The target is a DUF222 domain-containing protein from Mycobacteriales, possibly just one domain of it: MSAVELLGQAQRILNEPRPDGLSSRMAAFLARQALEQLIEQRCERLGAPVAWASTRSKLVVLRSLDSEEAADSAAIAWNRLSSACHVHAFELQPSAAEVRHLCGVVASLLPA

The starting binder is a nanobody of 114 residues: QVQLVESGGGLVQVGGSLRLSCVVSGSVRNILGIGWYRQAPGKRREMVADIDIGDILTYAGSVKGRFTISRDNAKKTSYLQMNNVKPEDTGVYYCRLDWRGTYWGQGTQVTVSS

Predicted structure:
Amino acid sequence: MSAVELLGQAQRILNEPRPDGLSSRMAAFLARQALEQLIEQRCERLGAPVAWASTRSKLVVLRSLDSEEAADSAAIAWNRLSSACHVHAFELQPSAAEVRHLCGVVASLLPA
Amino acid sequence: QVQLVESGGGLVQVGGSLRLSCVVSGSVRNILGIGWYRQAPGKRREMVADIDIGDILTYAGSVKGRFTISRDNAKKTSYLQMNNVKPEDTGVYYCRLDWRGTYWGQGTQVTVSS
Repeated sequence: MSAVELLGQAQRILNEPRPDGLSSRMAAFLARQALEQLIEQRCERLGAPVAWASTRSKLVVLRSLDSEEAADSAAIAWNRLSSACHVHAFELQPSAAEVRHLCGVVASLLPA
Repeated sequence: QVQLVESGGGLVQVGGSLRLSCVVSGSVRNILGIGWYRQAPGKRREMVADIDIGDILTYAGSVKGRFTISRDNAKKTSYLQMNNVKPEDTGVYYCRLDWRGTYWGQGTQVTVSS
């Protein structure tokens, strides 16, 4: 599933939230998946194939080969989405507004 | 700086047609979605139609087969074509943009008369 398709699903989930209150967590999972794909794709376009590496290692590569602003935005978004994904069902769920914002940050990394 | 300007609302007879437009201004790229919501008197605002970042269309069940959402990326405009309108379609129609946040237009009144 492409990053665009994942972001579209996340947006639909956020706009039609489930009664159980877990929609923002599901949207965060989809957005993080999209972000990880975009990070890998951008590293590859910059001449550094890193498919075997961790996301954290890919972010280090991205910071060295791309703009620091883009890499730092990706790193912040990834950390925030990872936190949202690991919230247990009975804990306070991430806000829909925060997850929607992070989806927007991920979308900004789509190729032109 | 992001602004949404709706137009095309007005009076329409039952069974008639109306086209709403929403122009998006500002430096907006890679939107998550753009859509139309409506609010009838005494009711909460409800989704009517949406088109997402991947061009997947979603419609409320009450408008499927009668309404069509589309967009023109060159003009930064979303359209809602309303066909075979019914009295229950009366309300204020709002354009909604999901980007790095949620943005709403000021609304345009649609009134369906007998």

The site is largely helical and joins two stretches of the target, one near each end of its chain. It offers hydrophobic side chains (V4, L7, A107, L110), polar ones (Q11, N15) and two arginines (R12, R100). Numbering runs sequentially along each chain, not by an antibody scheme. Target residues are always called so, and all others belong to the binder. Every structure and binding outcome here is a computed prediction, with no laboratory measurement behind it.

What does G33A/T102I do to the starting design? G33 in CDR1 only grazes target Q11, and T102 in CDR3 is just within reach of target R100.

Result: This candidate is predicted to bind much better and becomes the working design. A33 now rests against target Q11 and I102 against target R100. D98 also settles against that arginine, though it gives up hydrogen bonds to target Q11 and N15, and binder R100 leaves target G104. The added hydrocarbon probably fills small gaps, but neither edit can be credited alone.

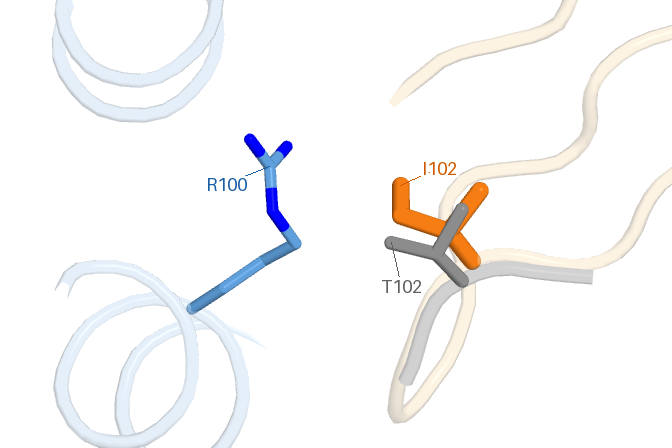
T102I beside target R100, with the old side chain gray, the new one orange and the target's residues blue. These views use one predicted model apiece and draw its polar contacts as dashes; only those that persist from model to model count as bonds in the text.

How does D52T/I56T/D98E fare? In CDR2, D52 lies against target G8 and forms a salt bridge with target R12, which I56 also touches. D98 in CDR3 pairs with target R100.

Result: Binding is predicted to weaken sharply, and no reliable complex emerges. Threonine removes a charge at 52 and hydrophobic surface at 56, while glutamate moves the acid at 98 farther out. Any of these could disturb the contacts with the target's arginines.

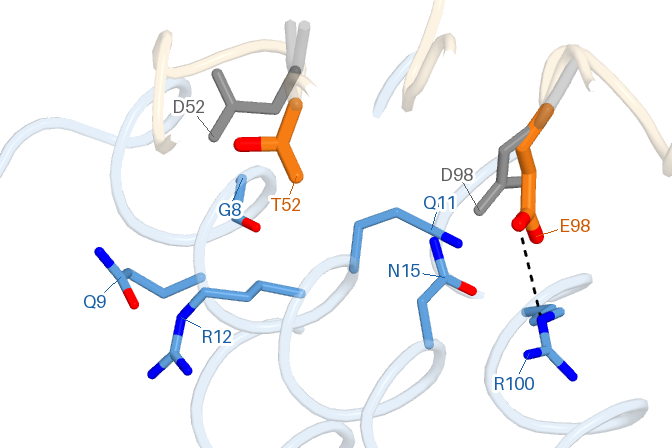
D52T and D98E with target G8, Q11, R12, N15 and R100.

What happens with A33R/I56V/I102V? A33 sits against target Q11, I56 against target R12 and I102 against target R100.

Result: The candidate is predicted to bind far worse, with its placement uncertain. Arginine may be too long for the space at 33, and it brings positive charge toward a site that already has some. Each valine also trims a carbon from an existing contact.

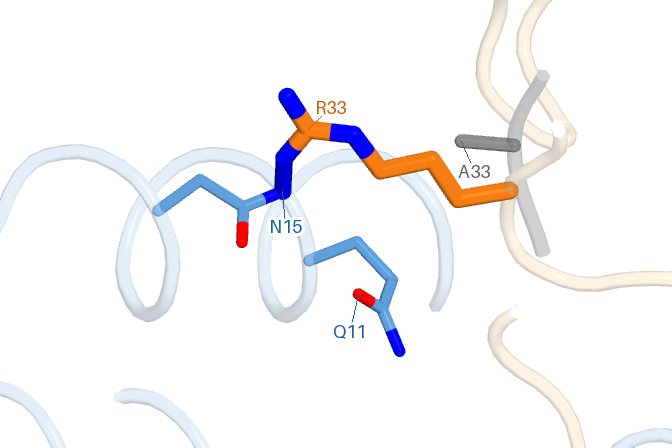
A33R near target Q11 and N15.

What about L32M/D52F/D98S? L32 in CDR1 bridges the two stretches by touching target Q11 and C103, while D52 and D98 pair with target R12 and R100 respectively.

Result: A large loss of binding is predicted, and the nanobody finds no dependable position. Both salt bridges are removed at once and a branched leucine becomes a flexible methionine, so the cost cannot be assigned to one edit.

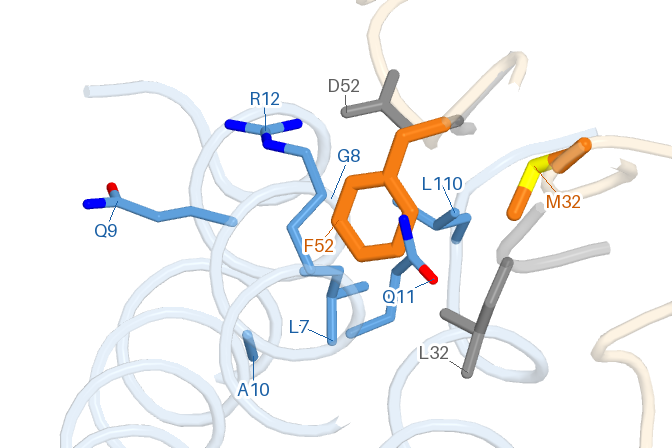
D52F and L32M superimposed near target L7, G8, Q11 and R12.

Where does L32W/D50E/I102F lead? L32 contacts target Q11 and C103, D50 in CDR2 brushes target Q11, and I102 leans on target R100.

Result: These edits are predicted to weaken binding greatly, leaving no trustworthy arrangement to inspect. All three enlarge a side chain, so crowding is plausible, especially where tryptophan must fit into leucine's place.

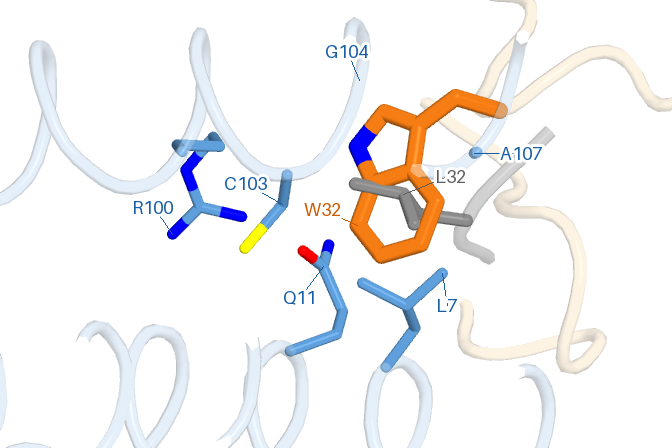
L32W among target L7, Q11, C103, G104 and A107.

How does the interface respond to D52W/I53Y/D98Y? D52 and D98 are the partners of the two target arginines, and I53 in CDR2 covers target V4 and L7.

Result: It is predicted to bind much worse, and the complex is poorly defined. Three large rings arrive as two negative charges leave, which may alter both shape and charge more than the site can accommodate.

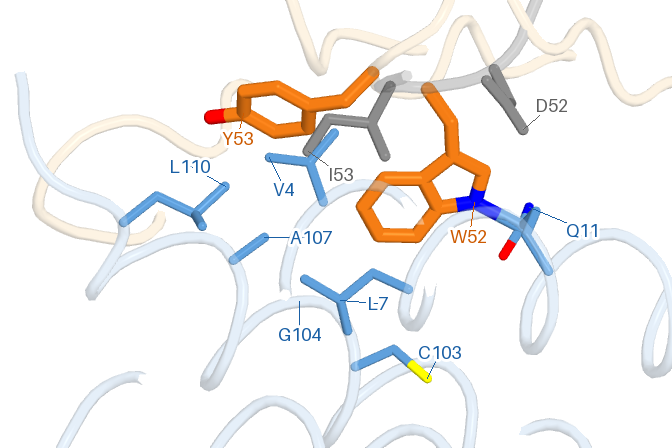
D52W and I53Y with target V4, L7, Q11 and L110.

What is the effect of I53M/I56F? I53 meets the hydrophobic pair of target V4 and L7, and I56 lies along target R12.

Result: Predicted binding is far worse. M53 keeps target L7 but trades target V4 for L110, and F56 still touches target R12. N30 loses target L110 and D52 loses target G8, while binder R100 gains contact with target G104 and a hydrogen bond to target S108. The longer side chains may displace CDR2, though this mixed exchange does not explain so large a drop.

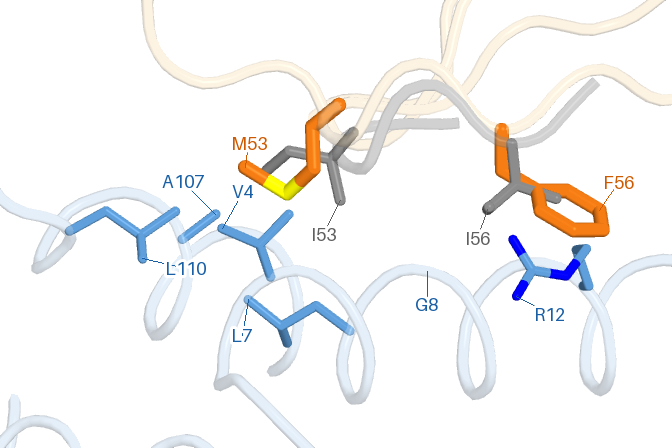
I53M and I56F beside target V4, L7, R12 and L110.

What comes of N30L/A33S/T58W? N30 in CDR1 hydrogen-bonds to the backbone of target A107 and touches target A107 and L110. A33 meets target Q11, and T58 in CDR2 skims target R12.

Result: The candidate is predicted to bind much worse, without a credible docking position. Leucine resembles asparagine in size but cannot make its side-chain hydrogen bond. Added polarity at 33 or bulk at 58 could also contribute.

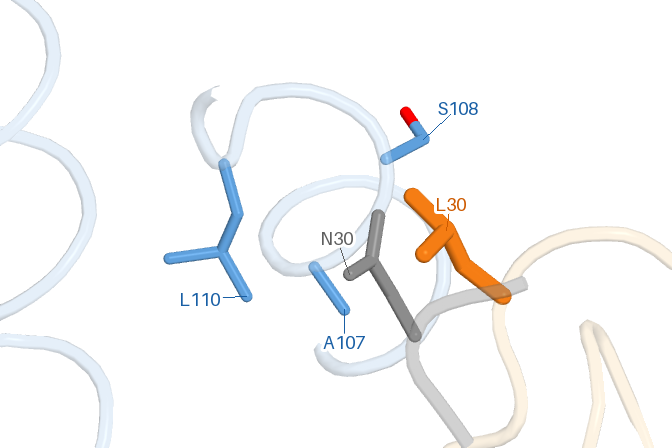
N30L next to target A107, S108 and L110.

How does N30W/D52S/I102E turn out? N30 holds the backbone of target A107, D52 pairs with target R12, and I102 rests on target R100.

Result: Binding is again predicted to weaken greatly, and the placement is unresolved. Glutamate at 102 could in principle pair with target R100, but any such benefit apparently fails to offset the changes to three established contacts.

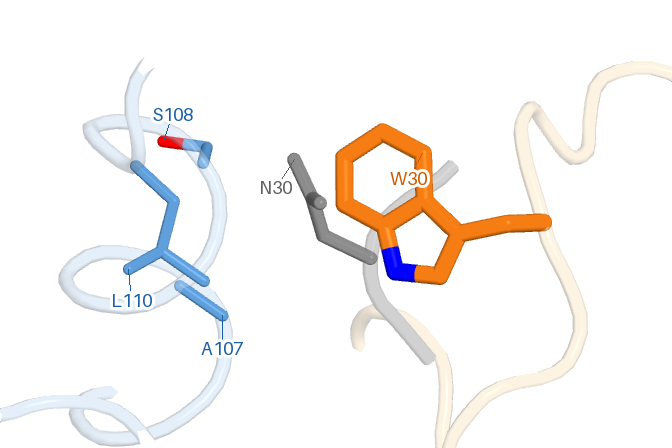
N30W superimposed near target A107, S108 and L110.

What does D52L/I53L change? D52 touches target G8 and R12, and its neighbor I53 touches target V4 and L7.

Result: The nanobody is predicted to bind far worse, and it moves to another surface. L52 now meets target R56, A75 and W78, while L53 meets target L59, V60, R63, A71 and A75. A greasier CDR2 may fit the original site less specifically, and the new contacts do not make up for leaving it.

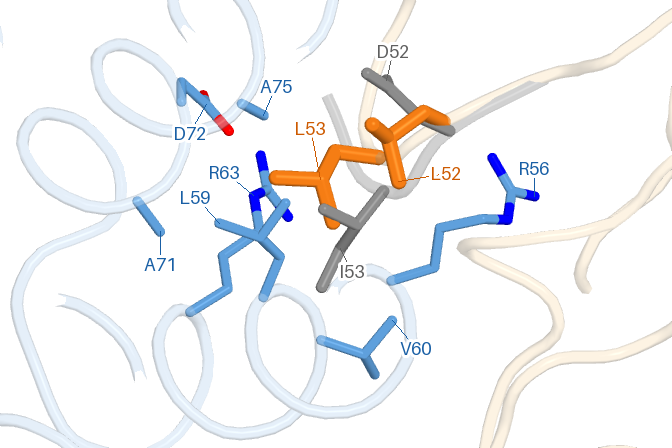
I53L and D52L in an overlay with target R56, L59, V60, R63 and A75.

What follows from R29K/L32Y, both in CDR1? R29 hydrogen-bonds to the backbone of target S108, and L32 sits between target Q11 and C103.

Result: The pair is predicted to weaken binding severely, with no convincing complex. Lysine keeps the charge but has different reach and hydrogen-bonding geometry, and tyrosine may be too broad for the space at 32.

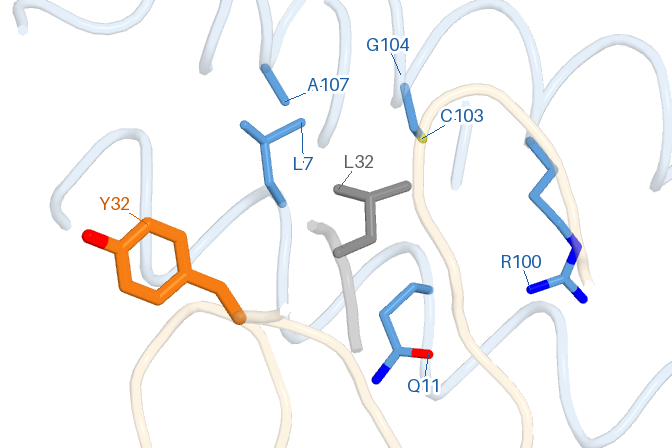
L32Y superimposed among target L7, Q11, C103 and A107.

How does N30F/R100Y compare? N30 bonds to the backbone of target A107 and touches target L110. Binder R100, in CDR3, makes only glancing contact with target S108.

Result: This candidate is predicted to bind worse. F30 lies over target G104, A107 and S108 but loses the hydrogen bond and target L110. Y100 touches target H101, G104 and V105, with a backbone-to-backbone hydrogen bond to the histidine. D98 recovers its bonds to target Q11 and N15 but no longer presses against target R100. The losses at 30 may outweigh these gains, although the contacts do not settle it.

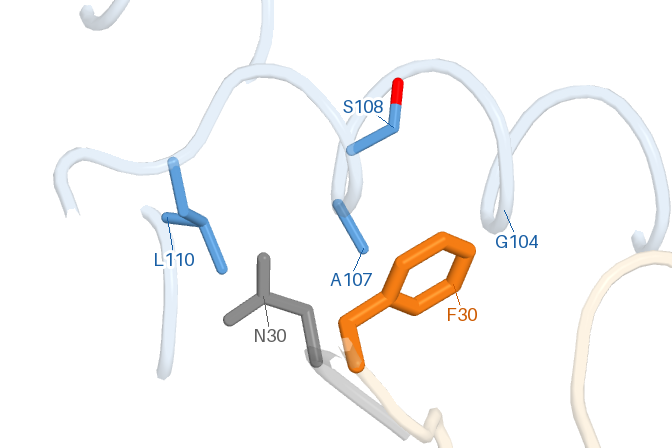
N30F with target G104, A107, S108 and L110.

What happens under R29D/G54P/I102L? R29 bonds to the backbone of target S108, G54 in CDR2 is at the margin of target V4, and I102 contacts target R100.

Result: Much worse binding is predicted, and no position can be trusted. Aspartate cannot donate arginine's hydrogen bond, proline restricts a backbone that glycine leaves flexible, and leucine branches differently from isoleucine. Any could be responsible.

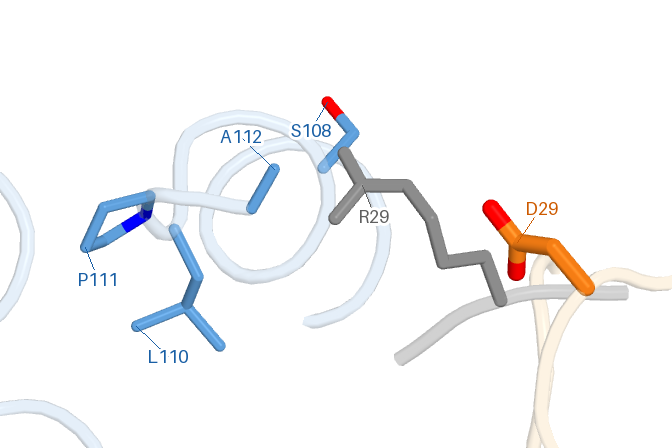
R29D superimposed near target S108, L110, P111 and A112.

What does L32Y/D52S bring? L32 touches target Q11 and C103, and D52 touches target G8 while pairing with target R12.

Result: It is predicted to bind far worse, in a different arrangement. Y32 has no consistent partner, and S52 lies against target E98 and hydrogen-bonds to it. Changing two neighboring anchors together probably removes what holds the nanobody at the original site.

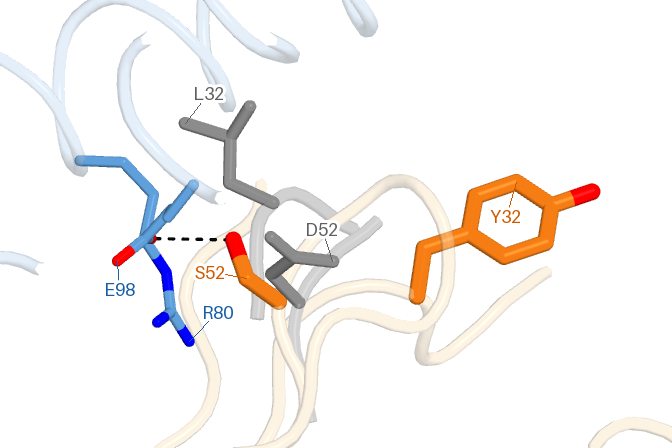
L32Y and D52S in an overlay with target R80 and E98.

How does D52Y/T58N/W99L fare? D52 contacts target G8 and R12, T58 skims target R12, and W99 in CDR3 has no consistent contact with the target.

Result: The edits are predicted to strengthen binding, and this candidate becomes the working design. Y52 spreads across target G8, Q11, R12 and N15, N58 hydrogen-bonds to target E16, and L99 grazes target R100. I56 gains target G8 and Q9, and D98 regains its bond to target Q11. Contact fades between N30 and target L110, A33 and target Q11, and D98 and target R100.

Broader coverage of the helix and the new polar contact plausibly repay the lost salt bridge at 52. Phenylalanine and tryptophan there came with different companion edits, so they do not show whether tyrosine's hydroxyl matters.

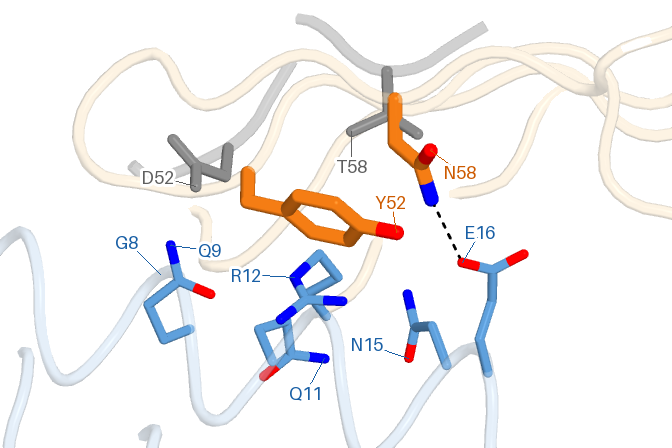
D52Y and T58N along target G8, Q11, R12, N15 and E16.

What does A33S/I53Y/I56Q do to this working design? A33 lightly touches target Q11 and N15, I53 covers target V4 and L7, and I56 lies against target G8 and Q9.

Result: Binding is predicted to weaken greatly, and the complex is uncertain. All three edits add polar groups, and two replace isoleucines that fit against the target helix. Poorer hydrophobic packing is a likely cause.

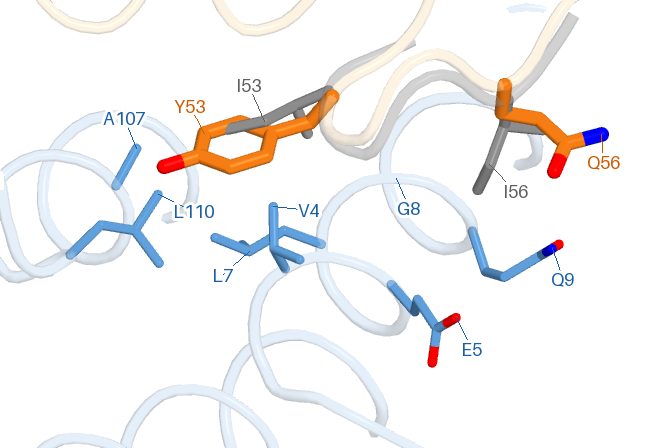
I53Y and I56Q superimposed near target V4, L7, G8 and Q9.

What about Y52D/R100Y? Y52 spans target G8, Q11, R12 and N15. Binder R100 now lies against target H101, G104 and V105, its backbone bonded to that of the histidine.

Result: The candidate is predicted to bind worse. Y100 keeps the same contacts, and D52 restores the salt bridge with target R12 but covers less of the helix. I56 loses target G8 and Q9 and N58 loses its bond to target E16, while N30 gains target L110 and D98 lies closer against target Q11. With the losses centered on CDR2, removing Y52 is the likelier cause, though it is not isolated.

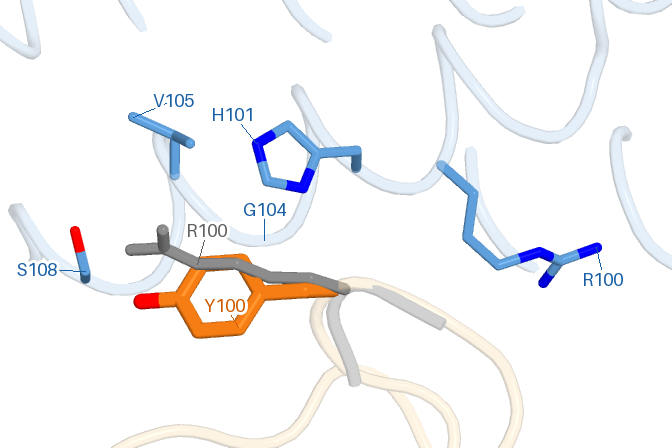
R100Y beside target H101, G104, V105 and S108.

Where does N30I/R96Y/I102D lead? N30 touches target A107, and I102 touches target R100. R96 in CDR3 hydrogen-bonds to target N15 but sits near the like charge of target R100.

Result: A steep fall in binding is predicted, with no reliable placement. Removing a positive charge and adding a negative one might seem to suit target R100, but the accompanying changes to hydrogen bonding and packing may cost more.

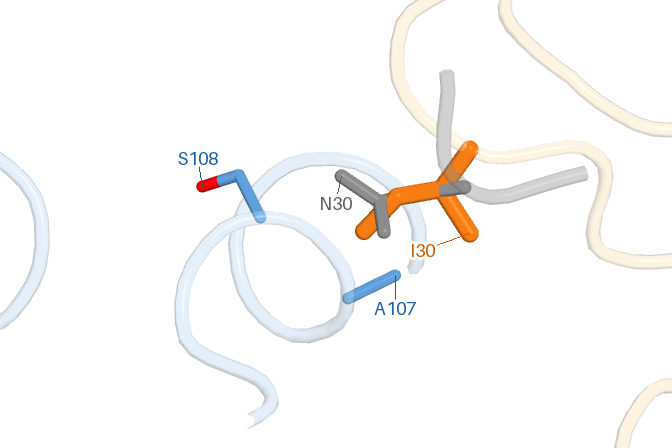
N30I superimposed near target A107 and S108.

How does L32V/Y52D turn out? L32 contacts target Q11 and C103, and Y52 covers target G8, Q11, R12 and N15.

Result: It is predicted to bind much worse, and its position is unresolved. Y52D brings a smaller predicted loss when paired with R100Y, which suggests that shortening L32 adds to the cost. Valine may not reach across both stretches of the target.

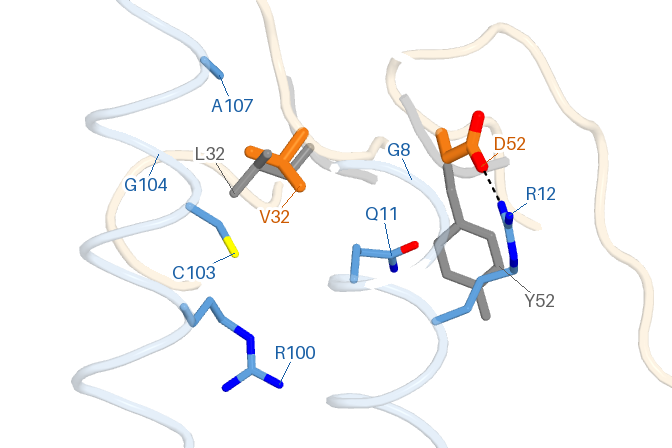
Y52D and L32V with target G8, Q11, R12 and C103.

The best design overall carries G33A/D52Y/T58N/W99L/T102I. It is predicted to bind far better than the start, and its interface is modelled with confidence: QVQLVESGGGLVQVGGSLRLSCVVSGSVRNILAIGWYRQAPGKRREMVADIYIGDILNYAGSVKGRFTISRDNAKKTSYLQMNNVKPEDTGVYYCRLDLRGIYWGQGTQVTVSS

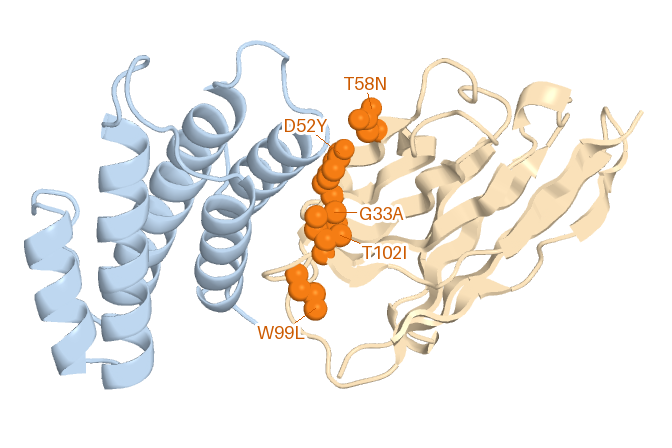
The whole final complex, with the target pale blue, the binder pale orange and side chains that differ from the start as orange spheres.

For this target, the predictions favor close packing across both stretches of the site, supported by hydrogen bonds. Leucine at 32 bridges target Q11 and C103, with a small alanine beside it and asparagine at 30 against target A107. In CDR2, tyrosine at 52 covers the helix from target G8 to N15, and isoleucines at 53 and 56 meet target V4, L7, G8 and Q9. Asparagine at 58 bonds to target E16, which framework M47 also touches. In CDR3, R96 and D98 supply hydrogen bonds around target Q11 and N15, position 100 pairs its backbone with target H101, and isoleucine at 102 rests on target R100.

The predictions disfavor candidates that reshape L32 or I53, put a hydrophobic residue at 30, replace D98, or place an acid at 102 to match the target's charge. Because edits always come in groups, these are patterns across candidates and not proven effects of single residues.